# Substitutions in a nanobody modelled against an acylphosphatase

The nanobody covers a patch of *Enterococcus dongliensis* acylphosphatase formed by a glycine-containing loop, the adjoining helix, a second loop bearing proline and phenylalanine, and the end of the chain. All structures and binding outcomes described here are computed, and none is measured.

Target sequence: MKMHFNITGRVQGVGFRYTTYQLAVEIGVTGTVKNEADGSVTIEAVGTSEQIEQFLTRLKNPQNPFAKVKHIEQYEDPTIKDFDKFSVVY

Starting nanobody: QVQLVESGGGLVQAGGSLRLSCVVSGSIGSDYIMGWYRQAPGKQRELVAAISGDGLTNYVDSVKGRFTISKDNAKKTVYLQMNSLKPEDTADYFCNLIGDGPPPYEVWGQGTQVTVSS

Backbone model:
Amino acid sequence: MKMHFNITGRVQGVGFRYTTYQLAVEIGVTGTVKNEADGSVTIEAVGTSEQIEQFLTRLKNPQNPFAKVKHIEQYEDPTIKDFDKFSVVY
Amino acid sequence: QVQLVESGGGLVQAGGSLRLSCVVSGSIGSDYIMGWYRQAPGKQRELVAAISGDGLTNYVDSVKGRFTISKDNAKKTVYLQMNSLKPEDTADYFCNLIGDGPPPYEVWGQGTQVTVSS
Repeated sequence: MKMHFNITGRVQGVGFRYTTYQLAVEIGVTGTVKNEADGSVTIEAVGTSEQIEQFLTRLKNPQNPFAKVKHIEQYEDPTIKDFDKFSVVY
Repeated sequence: QVQLVESGGGLVQAGGSLRLSCVVSGSIGSDYIMGWYRQAPGKQRELVAAISGDGLTNYVDSVKGRFTISKDNAKKTVYLQMNSLKPEDTADYFCNLIGDGPPPYEVWGQGTQVTVSS
């Protein structure tokens, strides 16, 4: 399953990419996370339907006390490439 | 690699004050979290206070109004000002950094002991 997420809220400058990275490694999701110029965060995520569902549920409730997720735009995108790991894109 | 060095711990009487310092060696960006954690004997390490690169702060309820976290970007140093200290504040205090470098990383200091006597 290949998913595109765009996350808005207080998600830049607050270590959100780190918590996303650690969560992806823990669940076994591969892909990328990057900060966008508009203050949002974009994630490309590849995994099983179960892995993606767990990942999304935990993204909505970050352990990070500074991060606040207001909205997640999501869609399946079959053009997302396969990844060997989860990486932060800068 | 990034390293953290704590200082400022010691023995103090209840009601007293201490200031902990955490000096960062190495390069860090602007998208980070630094914080102070403490661990008393037989207990789990708990968050005390944290500060983001943007300057947002967070405190555990038991220290609100008594402890202040701050940073000095020029000195690459994070401080914990601890006022109105209580015996229950006795613990090892650890500095923590969550950094944004490729890949993202977490670094801990070695700790500094704070002992508050009655």

Residues are numbered sequentially along each chain, without an antibody numbering scheme. Initially, the binder's CDR1 meets target G13 to G15 and R17, CDR2 gathers around target F66, and CDR3 reaches target R17, Y18, Y21, V88 and Y90. Every substitution is in the binder. Each mutant is built from and compared with the reference, the best design up to that point.

## D31N + Y105V

Binder D31, in CDR1, hydrogen-bonds to the backbone of target G13, V14 and G15 and forms a salt bridge with R17. Binder Y105, in CDR3, only grazes target Y18. Predicted binding is about the same, and the reference stays. The uncharged N31 retains only packing on target G13, while V105 remains marginal. The aspartate's polar contacts thus appear dispensable in this setting.

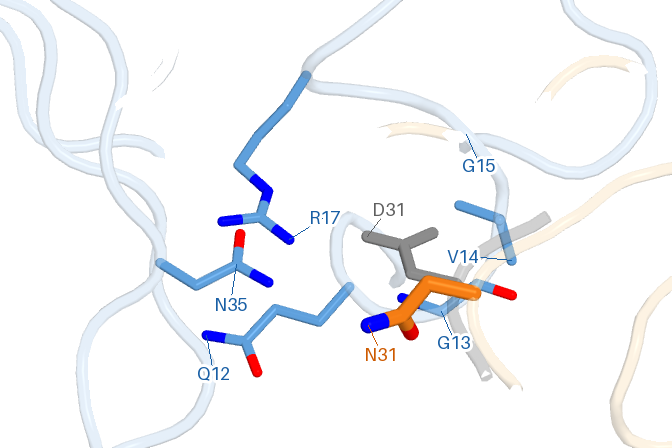
D31N beside target G13 to G15 and R17, with the old side chain gray, the new one orange and target residues blue. These views use one predicted model apiece and draw its polar contacts as dashes; the discussion ignores those that don't recur across predictions.

## S52P + T57P

In CDR2, S52 rests against target F66, which binder T57 hardly reaches. The two prolines leave predicted binding essentially unchanged and are not retained. P52 packs on target V14 as well as F66, but binder L56 loses target R10 and F66, so gain and loss may cancel.

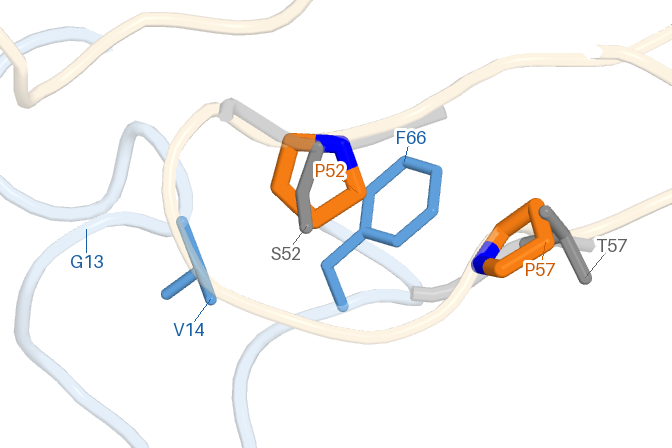
S52P + T57P near target G13, V14 and F66.

## D31E + Y105L

These substitutions lengthen the acid that binds the target's G13 loop and R17, and replace the tyrosine skimming target Y18. Predicted binding is much stronger, and this mutant becomes the reference. E31 keeps the salt bridge but leaves the loop backbone, and L105 remains peripheral. Binder D100 gains a hydrogen bond to the backbone of target G15, while binder L47 and N58 gain contacts with target P65. The longer acid may make room for D100, although neither substitution is tested alone.

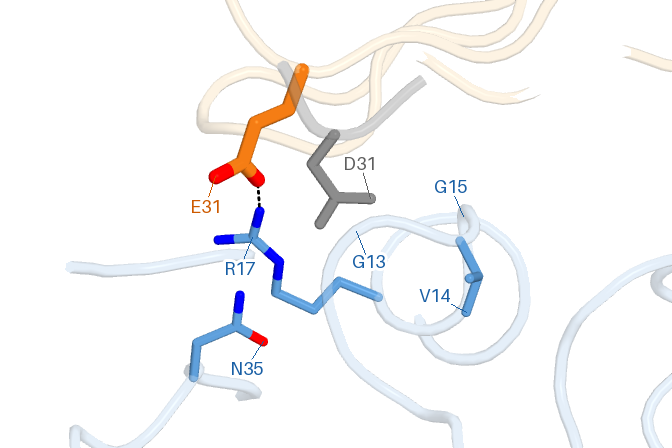
D31E with target G13 to G15 and R17.

## G101Y + P102F

Within CDR3, G101 lies at the fringe of target R17 and V88, and P102 packs along target V88, V89 and Y90. With both made aromatic, predicted binding is far weaker, and the mutant is discarded. No reliable binding arrangement emerges. Glycine permits unusual backbone angles and proline restricts them, so replacing both may distort the loop.

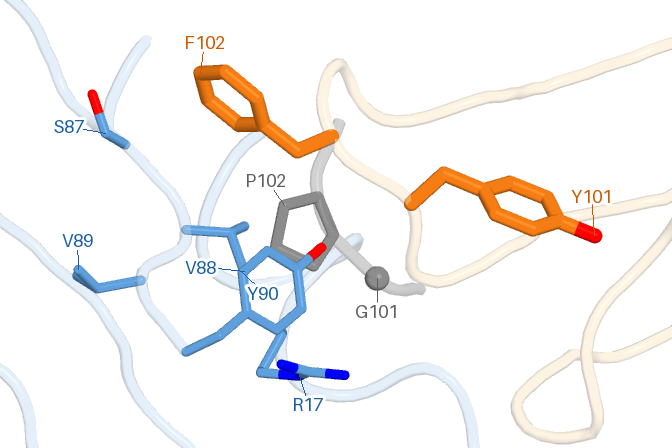
G101Y + P102F near target R17 and V88 to Y90.

## E31Y + N58V + D100S

Binder E31 and D100 both form salt bridges with target R17, and D100 also hydrogen-bonds to the backbone of target G15, R17 and Y18. In CDR2, N58 packs on target P65 and F66 and hydrogen-bonds to the P65 backbone. The mutant is rejected with much weaker predicted binding, and its placement is uncertain. Removing both acidic partners of the arginine is a plausible cause, though N58V may contribute.

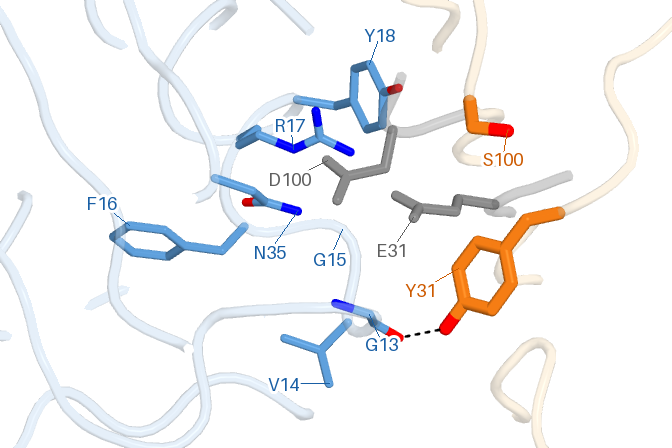
E31Y + D100S beside target G13 to Y18.

## L56F + E106I

Binder L56, in CDR2, touches target F66, while E106, in CDR3, packs against and hydrogen-bonds to target Y18. Predicted binding becomes far weaker, so the reference is kept. The mutant cannot be positioned with confidence. Phenylalanine may crowd the CDR2 contact, or branched, nonpolar isoleucine may suit the site beside the tyrosine poorly.

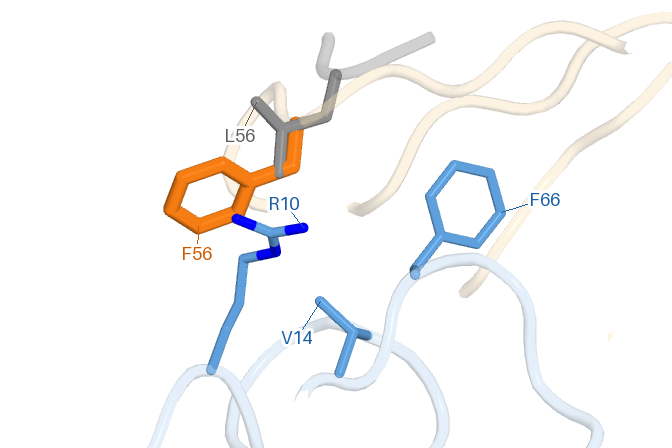
L56F near target R10, V14 and F66.

## I33L + G99N + L105Y

In CDR1, I33 contacts target V14 and F66, whereas binder G99 and L105 only brush target Y18. This combination gives stronger predicted binding and is carried forward as the reference. L33 touches only V14, and N99 and the restored Y105 remain marginal. Binder framework residues L47 and V60 now meet target F66 as S52 and L56 leave it, and N58 loses its hydrogen bond. Repacking around the phenylalanine may explain the gain, but no single substitution can be credited.

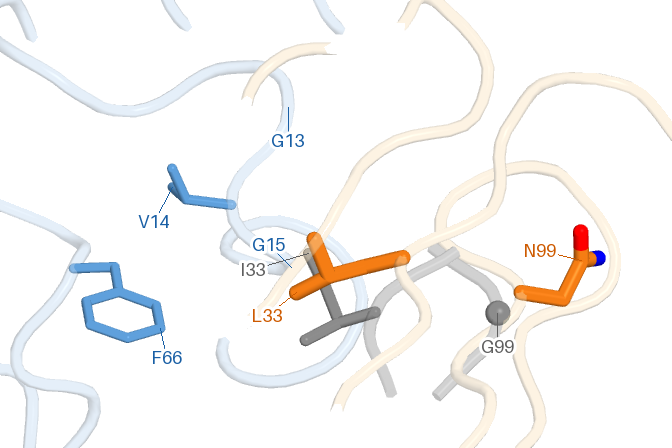
I33L + G99N with target G13 to G15 and F66.

## E31K + N58S

Binder E31 pairs with target R17, and binder N58 now packs only on target F66. Much weaker binding is predicted, and the mutant is dropped. It has no dependable modelled placement. Lysine would bring a positive charge near the arginine, and the shorter serine may cover less of the phenylalanine ring.

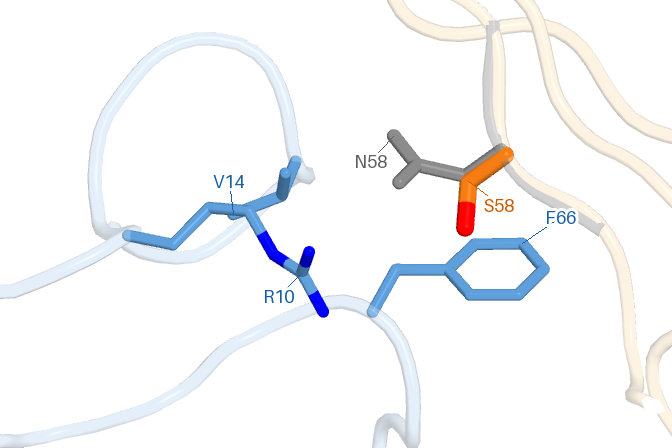
N58S near target R10, V14 and F66, with the mutant laid onto the earlier design's pose.

## I98V + P102S

Binder I98, in CDR3, lies against target Y18, and binder P102 lines target V88 to Y90. Predicted binding is weaker, leaving the reference in place. V98 still meets Y18, and S102 gives up V89 but forms a backbone hydrogen bond to Y90. Binder E31 also gains contact with target Y90, while S52 and V60 lose target G13 and F66, respectively. The reduced packing may outweigh the added polar contacts.

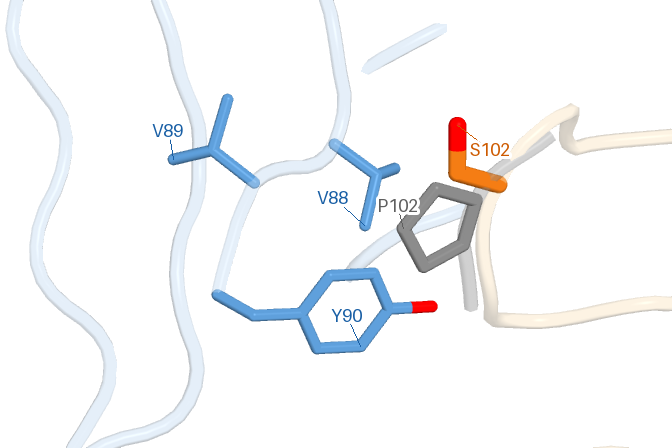
P102S against target V88, V89 and Y90.

## N58Y + P102I

The original N58 contacts target F66, and P102 contacts target V88 to Y90. For this mutant, predicted binding is much weaker, and neither substitution is kept. Y58 reaches target P65 and F66, and I102 preserves the proline's contacts. However, the binder shifts, and its L47 and V60 come off target F66. The bulky tyrosine may displace this framework packing.

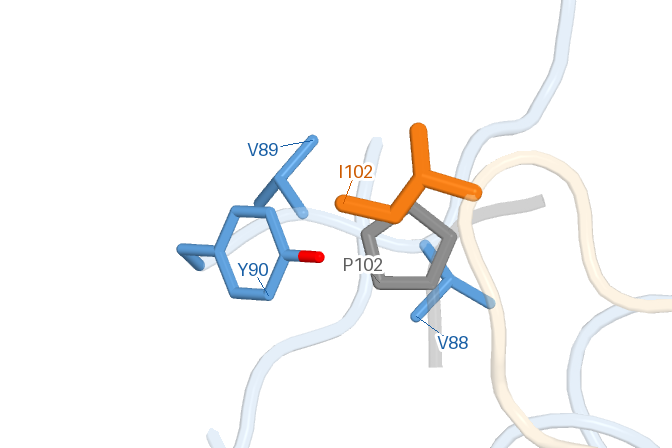
P102I beside target V88, V89 and Y90.

## A50S + E106Q

Binder A50, in CDR2, sits against target F66, and binder E106 packs on target Y18 and hydrogen-bonds to it. Predicted binding is stronger, making this mutant the reference. S50 keeps the F66 contact, and Q106 keeps the Y18 packing without the hydrogen bond. Both are close in size to the residues they replace, but the contacts do not explain the gain.

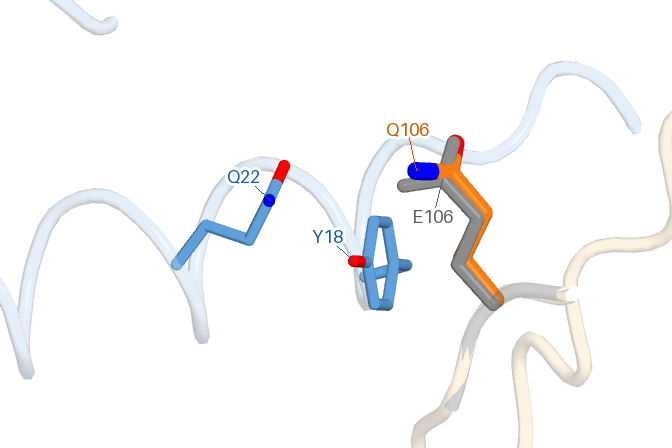
E106Q with target Y18 and Q22.

## D100E + P104F

Binder D100 forms a salt bridge with target R17 and hydrogen-bonds to the backbone of R17 and Y18. Farther along CDR3, P104 rests on target Y21 and V88. The pair makes predicted binding far weaker and is set aside. E100 keeps the salt bridge but loses those hydrogen bonds, its own backbone bonding to target Y90 instead. F104 adds target Y18, while binder P102 loses V88. Aspartate's short reach probably suits the start of the helix, where backbone NH groups can bind a carboxylate, though losing the proline may also matter.

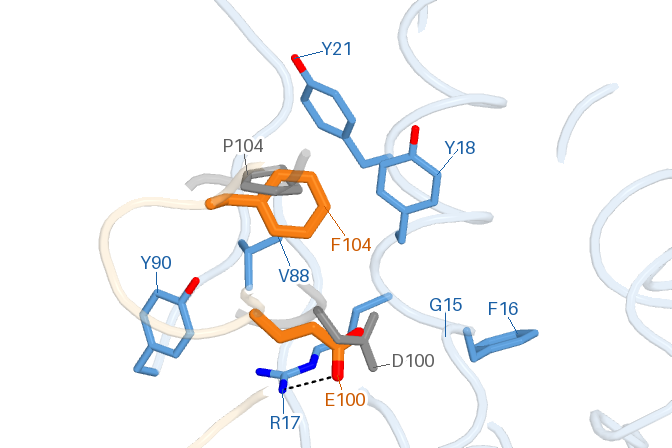
D100E + P104F among target G15 to Y18, Y21, V88 and Y90.

## I98L + G101W

Binder I98 packs on target Y18, while binder G101 scarcely contacts target R17 and V88. The reference stands, as this mutant's predicted binding is much weaker. No trustworthy complex is obtained. Tryptophan may not fit a loop position shaped around glycine, and leucine's different branching could disturb the tyrosine contact.

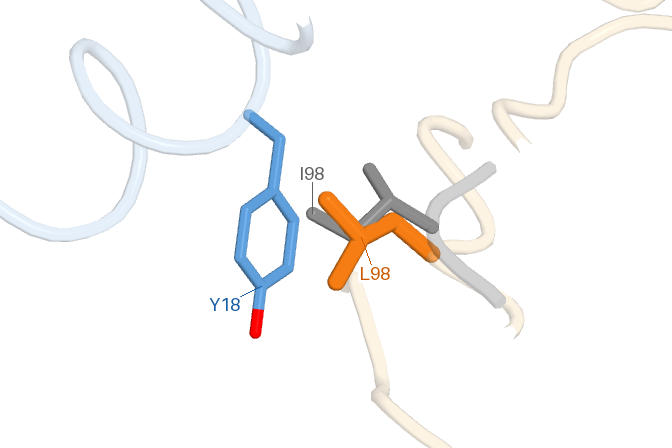
I98L next to target Y18.

## L33G + Y59T

Binder L33 covers target V14, and Y59, in CDR2, is only just in contact with target F66. Predicted binding proves far weaker, and the mutant is not adopted. Neither new residue holds a consistent target contact. The binder moves, its D54 meeting target G13 and its framework losing target P65 and F66. Removing the leucine side chain probably takes away hydrophobic support.

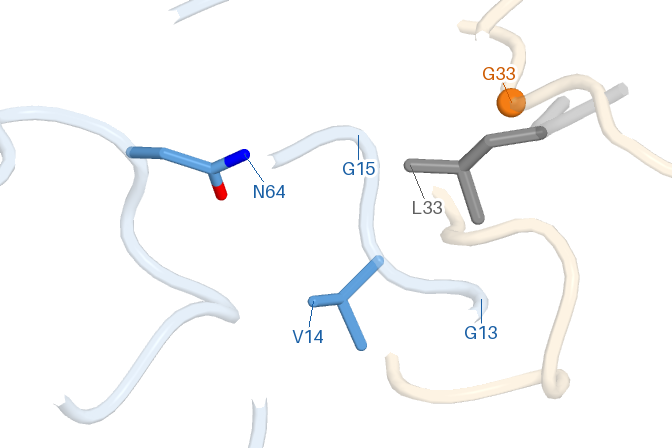
L33G near target G13 to G15 and N64.

## Y59D + P102A

Binder Y59 borders target F66, and binder P102 packs on target V88 and Y90. There is no appreciable change in predicted binding, so the reference remains. D59 stays peripheral. A102 keeps the packing and adds a backbone hydrogen bond to target Y90, which binder E31 also reaches. A small side chain seems sufficient at 102, and the tolerance at 59 points to L33G as the likelier cause of the preceding loss.

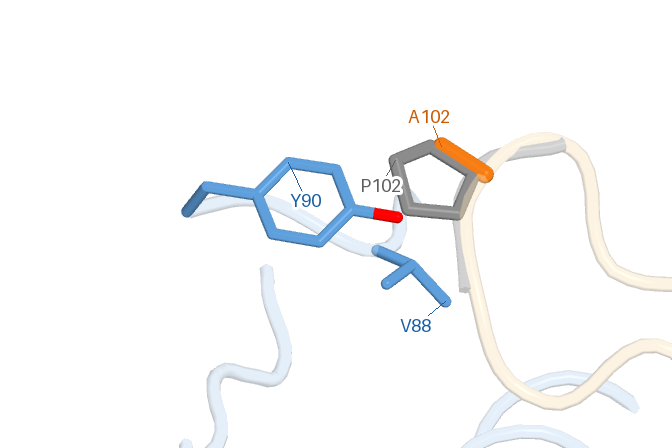
P102A against target V88 and Y90.

## N58L + G101E

Binder N58 lies on target F66, and binder G101 at the edge of target R17 and V88. The result is much weaker predicted binding, and the reference is retained. L58 packs on target P65 and F66, but binder V60 loses F66. E101 makes only glancing contact with target R17 and Y90. Disturbed framework packing or a strained CDR3 could be responsible.

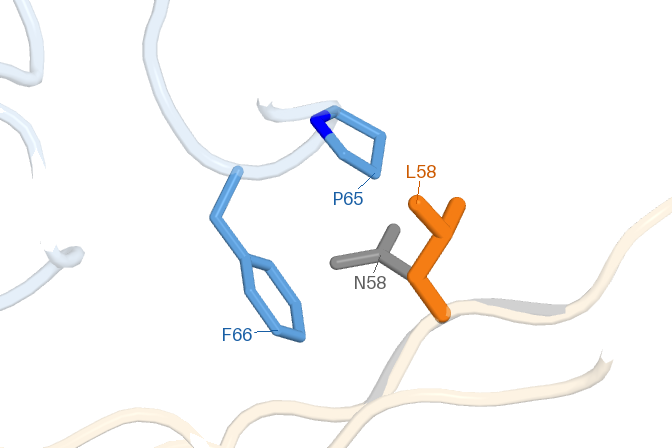
N58L with target P65 and F66, the old binder laid onto the new pose.

## Final design

The best design overall is the A50S + E106Q mutant, which differs from the start by D31E + I33L + A50S + G99N + E106Q. Its predicted binding is much stronger than the starting nanobody's, and its interface is modelled with confidence.

Final nanobody: QVQLVESGGGLVQAGGSLRLSCVVSGSIGSEYLMGWYRQAPGKQRELVASISGDGLTNYVDSVKGRFTISKDNAKKTVYLQMNSLKPEDTADYFCNLINDGPPPYQVWGQGTQVTVSS

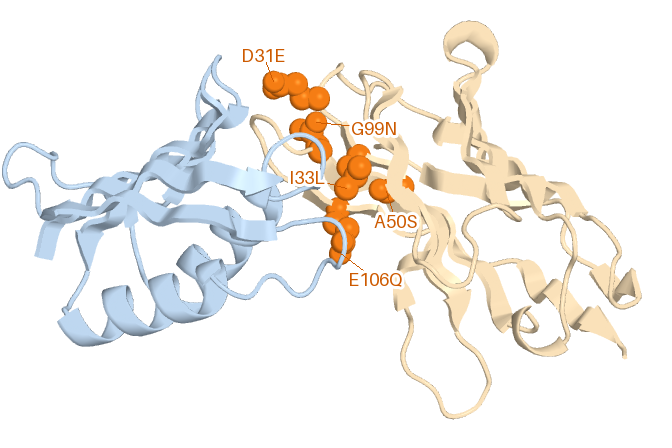
The whole final complex, with the target pale blue, the binder pale orange and side chains that differ from the start as orange spheres.

## What the predictions favor

At target R17, the predictions favor acidic partners: glutamate at binder position 31 and aspartate at 100, where the short side chain also binds the helix backbone. Around target V14, P65 and F66, they favor moderate hydrophobic side chains at binder 33, 47 and 60, with a small residue at 50 and asparagine at 58. Target Y18 is best served by binder I98 and Q106. Target Y21, V88 and Y90 are covered by a compact CDR3 with G101, proline or alanine at 102, and P104. Binder positions 59 and 105 appear tolerant.

The predictions argue against lysine at binder 31, stripping the side chain from 33, and enlarging 100, 101, 102 or 104. Every mutant replacing binder N58 or G101 also has much weaker predicted binding. Because substitutions always come in combination, these preferences remain inferences. Several weaker mutants add contacts, suggesting that preserving the fit around target R17 and F66 matters more than touching additional residues.